# Fitting an antibody to a DtxR-type helix-turn-helix protein

The target was an HTH dtxR-type domain-containing protein from an Anaerolineae bacterium, possibly just one domain of it. The binder was an antibody Fv.

Target sequence: MLSLTENQLNTLKTIHEIQQEAEIDVVEDTQLAERIGIPTNAIQGTLEALAEGGYVQLEKVDALSGTRYMVSLTEIGQTAL

Starting binder: VH: EVQLQQSGPELEKPGASVKISCKASGYTFTKSYMNWVKQSNGKSLEWIGNIHPEYGITSYNQKFKGRATLTVDKSSSTAYMQLKSLTSEDSAVYYCARTLRGQSALDYWGQGTTLTVSS VL: DIQMTQSPASLSASVGETVTITCRASKNIFGQLAWYQQKQGKSPQLLVYNAKKLAEGVPSRFSGSGSGTQFSLKINSLQPEDFGSYYCQHSNIFTMTFGGGTKLEIK

Computed backbone of the complex, before any changes:
Amino acid sequence: MLSLTENQLNTLKTIHEIQQEAEIDVVEDTQLAERIGIPTNAIQGTLEALAEGGYVQLEKVDALSGTRYMVSLTEIGQTAL
Amino acid sequence: EVQLQQSGPELEKPGASVKISCKASGYTFTKSYMNWVKQSNGKSLEWIGNIHPEYGITSYNQKFKGRATLTVDKSSSTAYMQLKSLTSEDSAVYYCARTLRGQSALDYWGQGTTLTVSS
Amino acid sequence: DIQMTQSPASLSASVGETVTITCRASKNIFGQLAWYQQKQGKSPQLLVYNAKKLAEGVPSRFSGSGSGTQFSLKINSLQPEDFGSYYCQHSNIFTMTFGGGTKLEIK
């Protein structure tokens, strides 16, 4: 069992912050990437790893602008914060 | 007290469309996802999809994509499910159900709306 | 999609007995599992969420357990009001899958 990296933990914290500020359960990867200050494609791999570990629920959506991820923090993800 | 009040029974013919409503009260309508669930033969439960009432974000069961449309009217705290191209297999009880905020479980359910599709 | 296999499909038991209903997910669901009770002619009601947490107002004779792919609902000392149907659900905000249900009947 691997512990969360600092990037993974920062990603979880950022999802939580957006959820609380906007009072929403689902965050788009573009919002997350903008908040962290990195390109959207740079966060997608981290989200996939977090989803594989059960820290987030993730849905891949194909849009005209390319692949998007919708993400929601799980209780396991909240507990890791 | 949280309540989800659904519209009454529907009788339709094959090929028609139906729109079922779900009026929410007792909580802030825009803060929780609204889900729709089909129950066939009083037994099988199938999730149809959900909608975030504030932002209109939807997710659909692939089985219902293209036939089901979920909408909301924020001013009346009412969610709607439209189902088109009806067949007899669509005869069922349809429930709206609220997502427990911060979770994914369905903590409050409407009373159900019976749809009968017959030729 | 995650498939939920629930067993048994039906179960007969007497008041005072203890019963267990099981639910298997086709892959690890990280405890994202809910249980619902549906009495004849009524809407489903939430019993358990996150595999083990009792919903508000649910009697302590109900308990959920399990992790990974294997989950159980246990009902201790059955009461007359406990007869009805029970459903497990993989609770995912983007897609939800229900088990086939278990009808619990009085013996």
């Amino acid at each position: 069992m691997l512990s969360l990296t600092e990037n993974q933990l920062n990603t979880l914290k950022t999802i939580h912050e957006i959820q609380q500020e906007a009072e929403i359960d689902v965050v788009e990867d573009t919002q997350l990437a903008e908040r962290i200050g990195i390109p959207t494609n740079a966060i997608q791999g981290t989200l996939e790893a977090l989803a594989e570990g059960g820290y987030v629920q993730l849905e891949k959506v194909d849009a005209l602008s390319g692949t998007r991820y919708m993400v929601s923090l799980t209780e396991i993800g909240q507990t890791a914060l | 007290e949280v309540q989800l009040q659904q519209s009454g029974p529907e009788l339709e013919k094959p090929g028609a469309s139906v729109k079922i409503s779900c009026k929410a009260s007792g909580y802030t309508f825009t803060k929780s996802y609204m889900n729709w669930v089909k129950q066939s033969n009083g037994k099988s439960l199938e999730w149809i999809g959900n909608i975030h009432p504030e932002y209109g974000i939807t997710s659909y069961n692939q089985k219902f994509k293209g036939r089901a449309t979920l909408t909301v009217d924020k001013s009346s705290s009412t969610a709607y499910m439209q189902l088109k191209s009806l067949t007899s297999e669509d005869s069922a009880v349809y429930y709206c159900a609220r997502t427990l905020r911060g979770q994914s479980a369905l903590d409050y359910w409407g009373q159900g709306t019976t749809l009968t599709v017959s030729s | 999609d995650i498939q939920m296999t629930q067993s048994p499909a039906s179960l007969s038991a007497s008041v005072g007995e203890t019963v267990t209903i099981t639910c298997r997910a086709s892959k690890n669901i990280f405890g994202q599992l809910a249980w619902y009770q549906q009495k004849q002619g009524k809407s489903p009601q939430l019993l358990v969420y996150n595999a083990k947490k009792l919903a508000e107002g649910v009697p302590s004779r109900f308990s959920g357990s399990g992790s990974g792919t294997q989950f159980s609902l246990k009902i201790n000392s059955l009461q007359p009001e406990d007869f009805g149907s029970y459903y497990c659900q993989h609770s995912n905000i983007f897609t939800m899958t229900f088990g086939g249900g278990t009808k619990l009947e009085i013996k």

Binder residues are marked HC (heavy chain) or LC (light chain) and numbered sequentially along each chain; unmarked residues belong to the target.

The site combined an acidic loop (Glu23 to Val26), strands carrying Gln57, Glu59 and Met70, and a helical patch around Glu75 and Ile76. Initially, the HC covered the loop and reached Met70, while the LC lay over the strands and helical patch.

All structures and binding effects here are computed estimates that experiments would have to confirm. Each variant was compared with the incumbent, the best design up to that point.

## 1. HC Lys31, HC Tyr33 and LC Ile93

Swapping HC Lys31 to Arg, HC Tyr33 to Asn and LC Ile93 to Phe was predicted to be strongly deleterious. HC Lys31 had formed a salt bridge with Glu23, HC Tyr33 had covered Asp25 and Val26, and LC Ile93 had rested against Val26. The variant had no reliable pose, so the cause remained unclear.

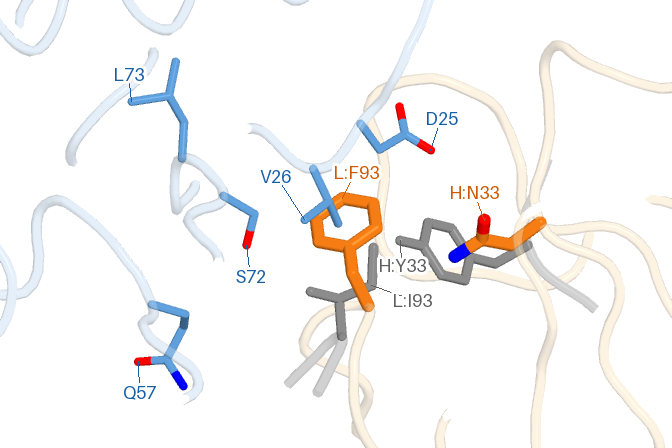
LC Ile93 to Phe and HC Tyr33 to Asn near Asp25, Val26 and Gln57, with old side chains gray, new ones orange and target residues blue. In every panel, a dashed line is a polar contact in that particular model; some don't hold up in repeat predictions, and the text doesn't count them.

## 2. HC Tyr55, HC Ile57 and LC Gly31

With HC Tyr55 to Ile, HC Ile57 to Phe and LC Gly31 to Asn, the modelled interface improved. HC Ile55 kept contact with Ile24 but lost the tyrosine's hydrogen bond to the Ala22 backbone. HC Phe57 reached beyond Met70 to Glu59 and Val61. LC Asn31 hydrogen-bonded to Glu75 and touched Ile76, where glycine had made no lasting contact.

Broader strand coverage and a new polar contact probably outweighed the losses, which included some packing by LC Gln32 and LC Ile93. All three swaps entered the incumbent.

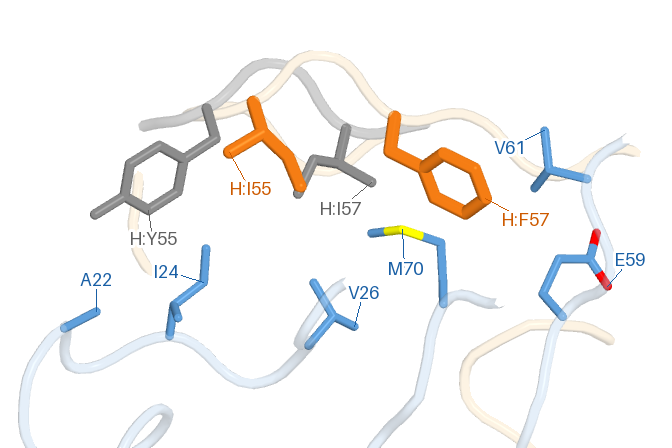
HC Ile57 to Phe and HC Tyr55 to Ile, with Ala22, Ile24, Glu59, Val61 and Met70.

## 3. HC Arg101, LC Ile93 and LC Phe94

The modelled interface deteriorated sharply with HC Arg101 to Gly, LC Ile93 to Gly and LC Phe94 to Arg. No credible pose emerged. HC Arg101 had only grazed Glu23 and LC Ile93 had touched Asp25, but LC Phe94 had nestled among Val26, Leu58, Met70, Val71 and their neighbours. Putting a charge into that largely nonpolar patch may have been costly.

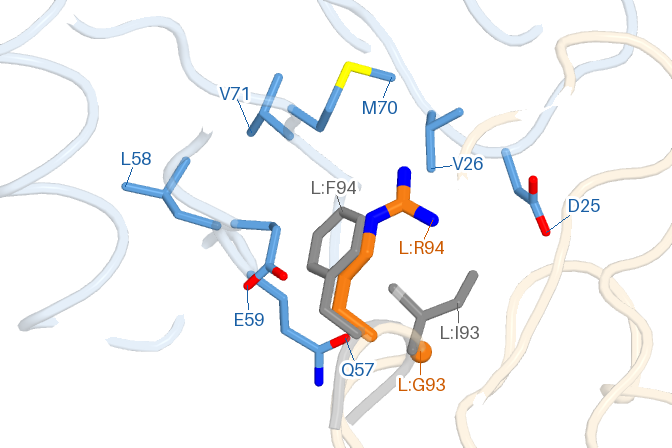
LC Phe94 to Arg and LC Ile93 to Gly, overlaid on the earlier pose near Asp25, Val26, Leu58 and Met70.

## 4. HC Arg101 and LC Asn50

HC Arg101 to Lys with LC Asn50 to Val was predicted to be neutral, and the incumbent stayed. The lysine brushed Glu23 much as arginine had. LC Val50 still leaned on Glu75 but could not hydrogen-bond to it. That bond seemed dispensable, perhaps because Glu75 had other polar partners.

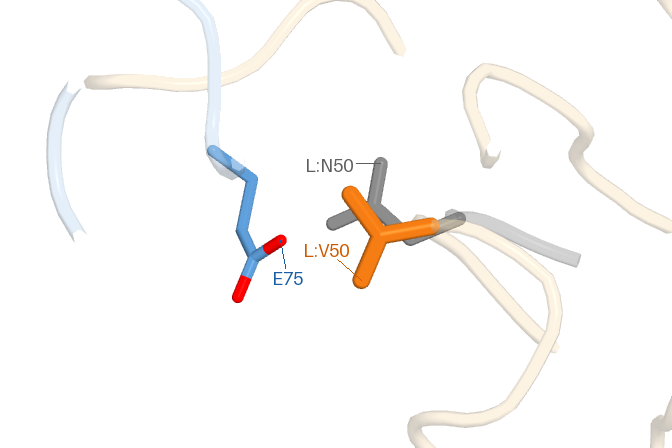
LC Asn50 to Val beside Glu75.

## 5. HC Leu100 and LC Lys52

HC Leu100 to Arg and LC Lys52 to Asn were together predicted to be beneficial, and both were carried forward. Neither position, in CDR-H3 and CDR-L2 respectively, touched the target consistently before or after. The contacts did not explain the gain, though an indirect effect on loop shape was possible.

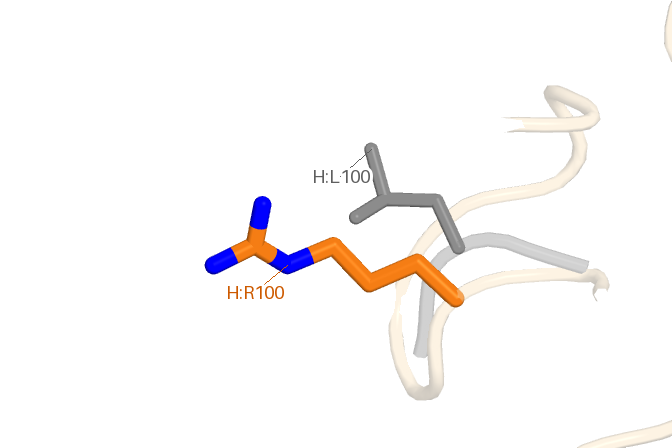
HC Leu100 to Arg, with no target residue near enough to draw.

## 6. HC Arg101 and LC Asn50

Pairing HC Arg101 to Ser with LC Asn50 to Lys made the modelled interface deteriorate badly, leaving no dependable pose. HC Arg101 had been lying against Asp25, and LC Asn50 against Glu75. Serine may have lacked the reach and charge to suit the acidic loop, or the new lysine may have fitted poorly despite its complementary charge.

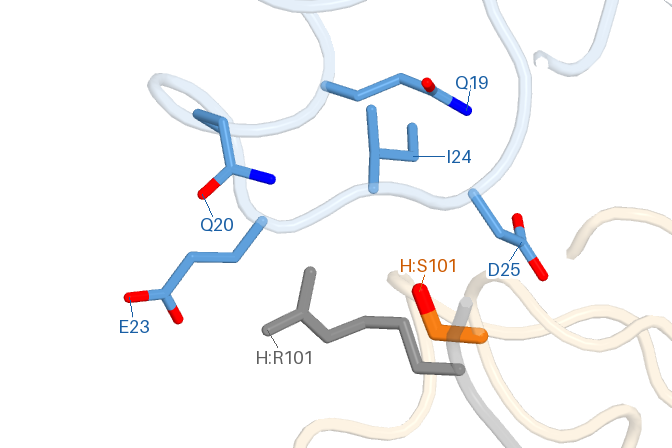
HC Arg101 to Ser near Gln19, Glu23 and Asp25.

## 7. HC Ser59, LC Gln32 and LC Phe94

HC Ser59 to Phe, LC Gln32 to Tyr and LC Phe94 to Trp were predicted to be highly deleterious in combination. HC Ser59 had skimmed Glu59, LC Gln32 had hydrogen-bonded to Gln57, and LC Phe94 had sat against the strands. All three side chains grew, so crowding was plausible, but there was no trustworthy pose to confirm it.

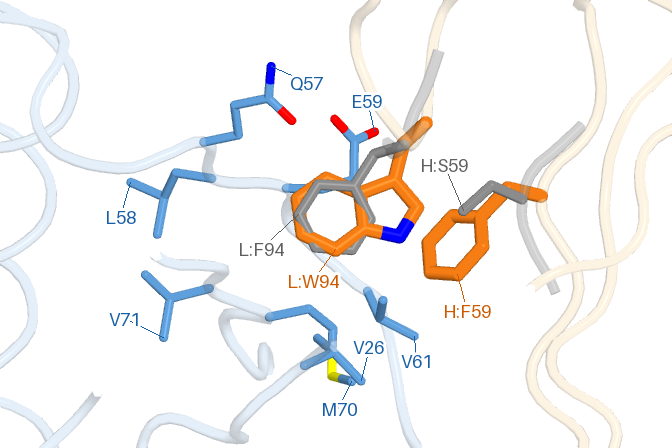
LC Phe94 to Trp and HC Ser59 to Phe, with Val26, Gln57, Glu59 and Met70.

## 8. HC Ser104 and LC Ile93

After HC Ser104 to Thr and LC Ile93 to His, the modelled interface deteriorated markedly. HC Thr104, like the serine, made only glancing contact with Gln57. LC His93 kept the Asp25 contact and backbone bond to Gln57, and added a hydrogen bond to Ser72. However, HC Phe57 lost Glu59 and Val61, suggesting that a local gain came at the expense of packing elsewhere.

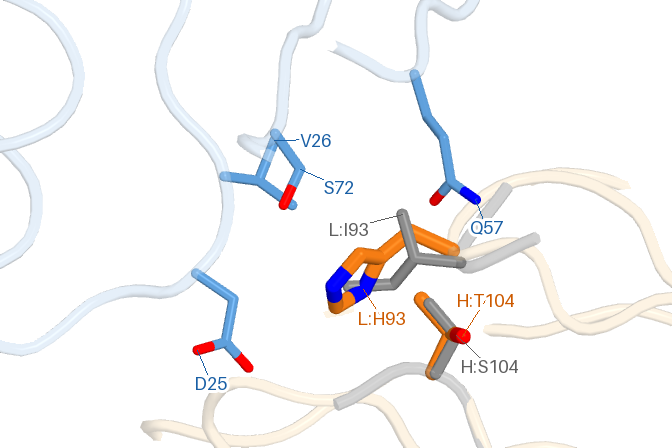
LC Ile93 to His and HC Ser104 to Thr near Asp25, Gln57 and Ser72.

## 9. LC Ile93 and LC Phe94

The adjacent swaps LC Ile93 to Glu and LC Phe94 to Tyr were predicted to be severely deleterious. No pose could be assigned with confidence. The glutamate risked repulsion from Asp25, which isoleucine had touched, while tyrosine brought a hydroxyl to a ring position closely surrounded by the strands. Either could have contributed.

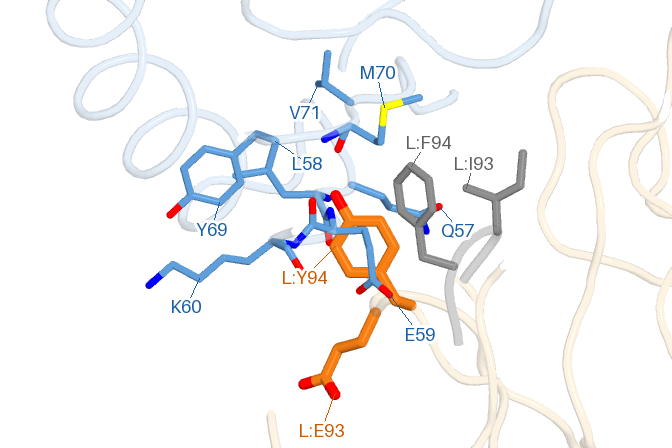
LC Phe94 to Tyr and LC Ile93 to Glu, overlaid on the earlier pose near Gln57, Glu59 and Met70.

## 10. LC Phe30 and LC Phe94

LC Phe30 to His plus LC Phe94 to Asp caused a steep deterioration in the modelled interface, and the pose became uncertain. LC Phe30 had covered Gly53, Gly54 and Ile76, where the glycines leave backbone exposed for a flat ring. Both swaps sacrificed nonpolar surface, and the aspartate might also have repelled Glu59.

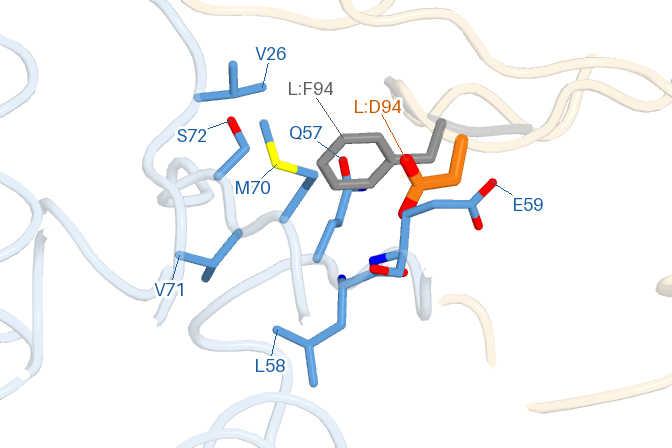
LC Phe94 to Asp, overlaid on the earlier pose near Val26, Glu59 and Met70.

## 11. HC Tyr33, HC Glu54 and HC Gly56

The combination of HC Tyr33 to Ala, HC Glu54 to Ala and HC Gly56 to Asp was predicted to be beneficial. HC Ala33 gave up the tyrosine's contact with Val26. HC Ala54 lightly touched Ile24, which the glutamate had not, and HC position 56 stayed out of steady contact.

Meanwhile, HC His52 and HC Ile55 took over Val26, and HC Arg101 gained a hydrogen bond to the Glu23 backbone. Removing the ring may have let neighbours settle against the loop, although no swap was tested alone. This variant became the incumbent.

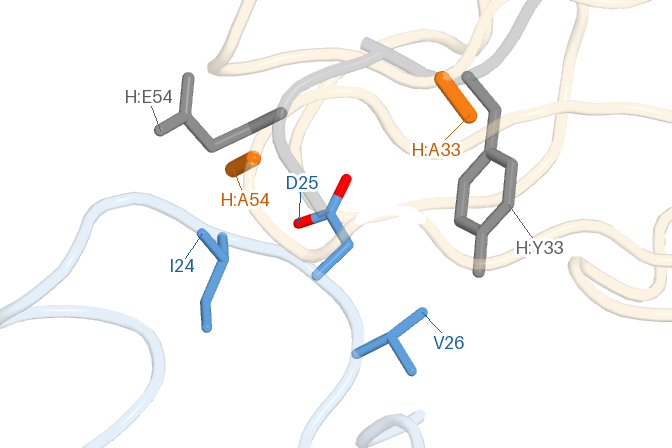
HC Tyr33 to Ala and HC Glu54 to Ala beside Ile24, Asp25 and Val26.

## 12. LC Phe30 and LC Gln32

With LC Phe30 to His and LC Gln32 to Arg, the modelled interface deteriorated substantially. LC His30 kept the old ring's contacts and added a hydrogen bond to the Glu52 backbone. LC Arg32 touched Gln57 without hydrogen-bonding to it. LC Ser91 also lost its backbone bond to Gln57, and LC Asn92 its packing there. Disrupting that network probably outweighed the gains, including extra packing by LC Ile93.

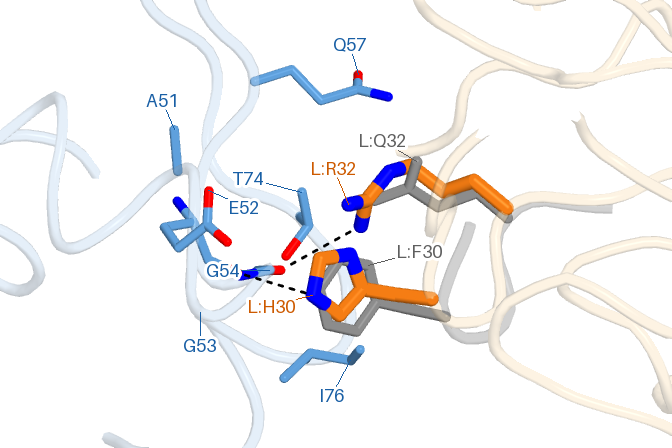
LC Phe30 to His and LC Gln32 to Arg, with Glu52, Gly53, Gly54, Gln57 and Ile76.

## 13. HC Ile55, LC Gln32 and LC Phe94

Swapping HC Ile55 to Leu, LC Gln32 to Thr and LC Phe94 to Leu was predicted to be very deleterious. HC Leu55 kept Val26 and added Glu28, but the shorter LC Thr32 scarcely reached Gln57. LC Leu94 retained only Glu59 and Met70 from the phenylalanine's broad footprint. The pose shifted, and new HC hydrogen bonds to Asp25 apparently could not compensate for the weaker hold on the strands.

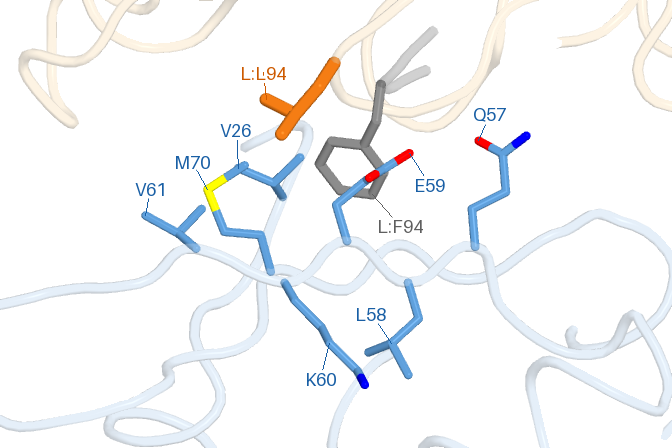
LC Phe94 to Leu, with Val26, Gln57, Leu58, Glu59 and Met70.

## 14. HC Phe57, LC Asn50 and LC Ser91

The modelled interface deteriorated greatly under HC Phe57 to Asn, LC Asn50 to Asp and LC Ser91 to Arg. HC Asn57 kept Val61 but lost Glu59 and Met70. LC Asp50 replaced a hydrogen bond to Glu75 with a close approach of like charges. LC Arg91 gained a salt bridge to Glu59, yet the binder shifted, and HC Ile55 and HC Arg101 lost their loop contacts. Lost packing and repulsion were both plausible causes.

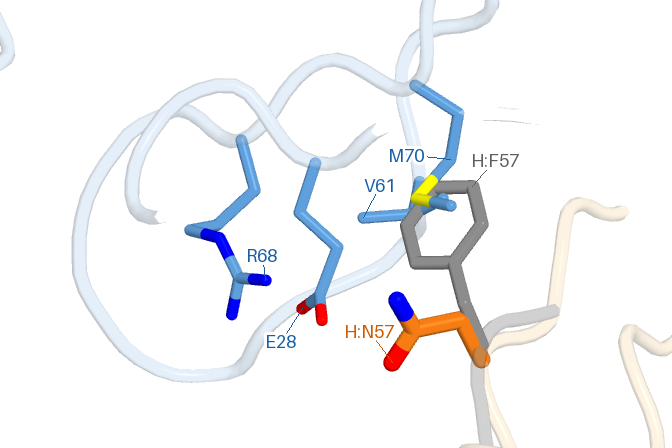
HC Phe57 to Asn near Val61 and Met70, with the old binder overlaid on the new pose.

## 15. HC Lys31 and LC Phe30

HC Lys31 to Arg alongside LC Phe30 to Ser was predicted to be strongly deleterious. HC Arg31 preserved the salt bridge with Glu23, though HC Arg101 lost its hold on that residue. LC Ser30 left Gly53 and Gly54 and hardly reached Ile76. Losing the ring was a likely cost, but the arginine could not be cleared.

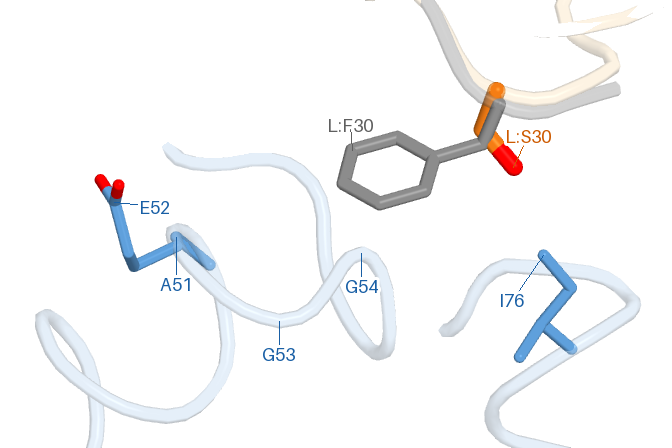
LC Phe30 to Ser near Gly53, Gly54 and Ile76.

## The resulting design

Variant 11 was the best overall, with a confidently modelled interface predicted to be far better than the starting one. It carried HC Ala33, Ala54, Ile55, Asp56, Phe57 and Arg100, plus LC Asn31 and Asn52.

Final binder: VH: EVQLQQSGPELEKPGASVKISCKASGYTFTKSAMNWVKQSNGKSLEWIGNIHPAIDFTSYNQKFKGRATLTVDKSSSTAYMQLKSLTSEDSAVYYCARTRRGQSALDYWGQGTTLTVSS VL: DIQMTQSPASLSASVGETVTITCRASKNIFNQLAWYQQKQGKSPQLLVYNANKLAEGVPSRFSGSGSGTQFSLKINSLQPEDFGSYYCQHSNIFTMTFGGGTKLEIK

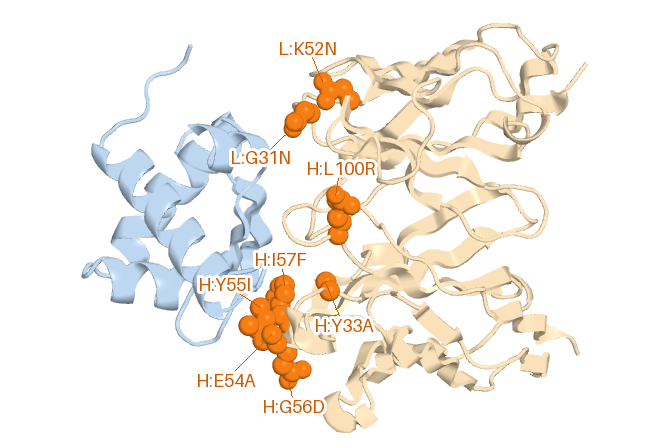
The final complex, with the target pale blue, the binder pale orange and changed side chains as orange spheres.

## What this target wants

The predictions favored phenylalanine at three places: LC 94 between Val26 and the strands, LC 30 over Gly53, Gly54 and Ile76, and HC 57 across Glu59, Val61 and Met70. They also favored a hydrogen-bond network around Gln57, supplied by LC Gln32, HC Ser104 and the backbones of LC Ser91 and LC Ile93.

Acidic patches suited basic or neutral polar partners: HC Lys31 and HC Arg101 at Glu23, and LC Asn31, LC Asn50 and LC Lys53 at Glu75. A small residue at HC 33 worked in the models when HC His52 and HC Ile55 covered Val26.

Because swaps always came in groups, the warnings are inferences. The predictions argued against replacing those phenylalanines, LC Gln32 or LC Ile93, shrinking HC Arg101 to glycine or serine, placing acids beside Asp25 or Glu75, and trading established packing for one new polar contact.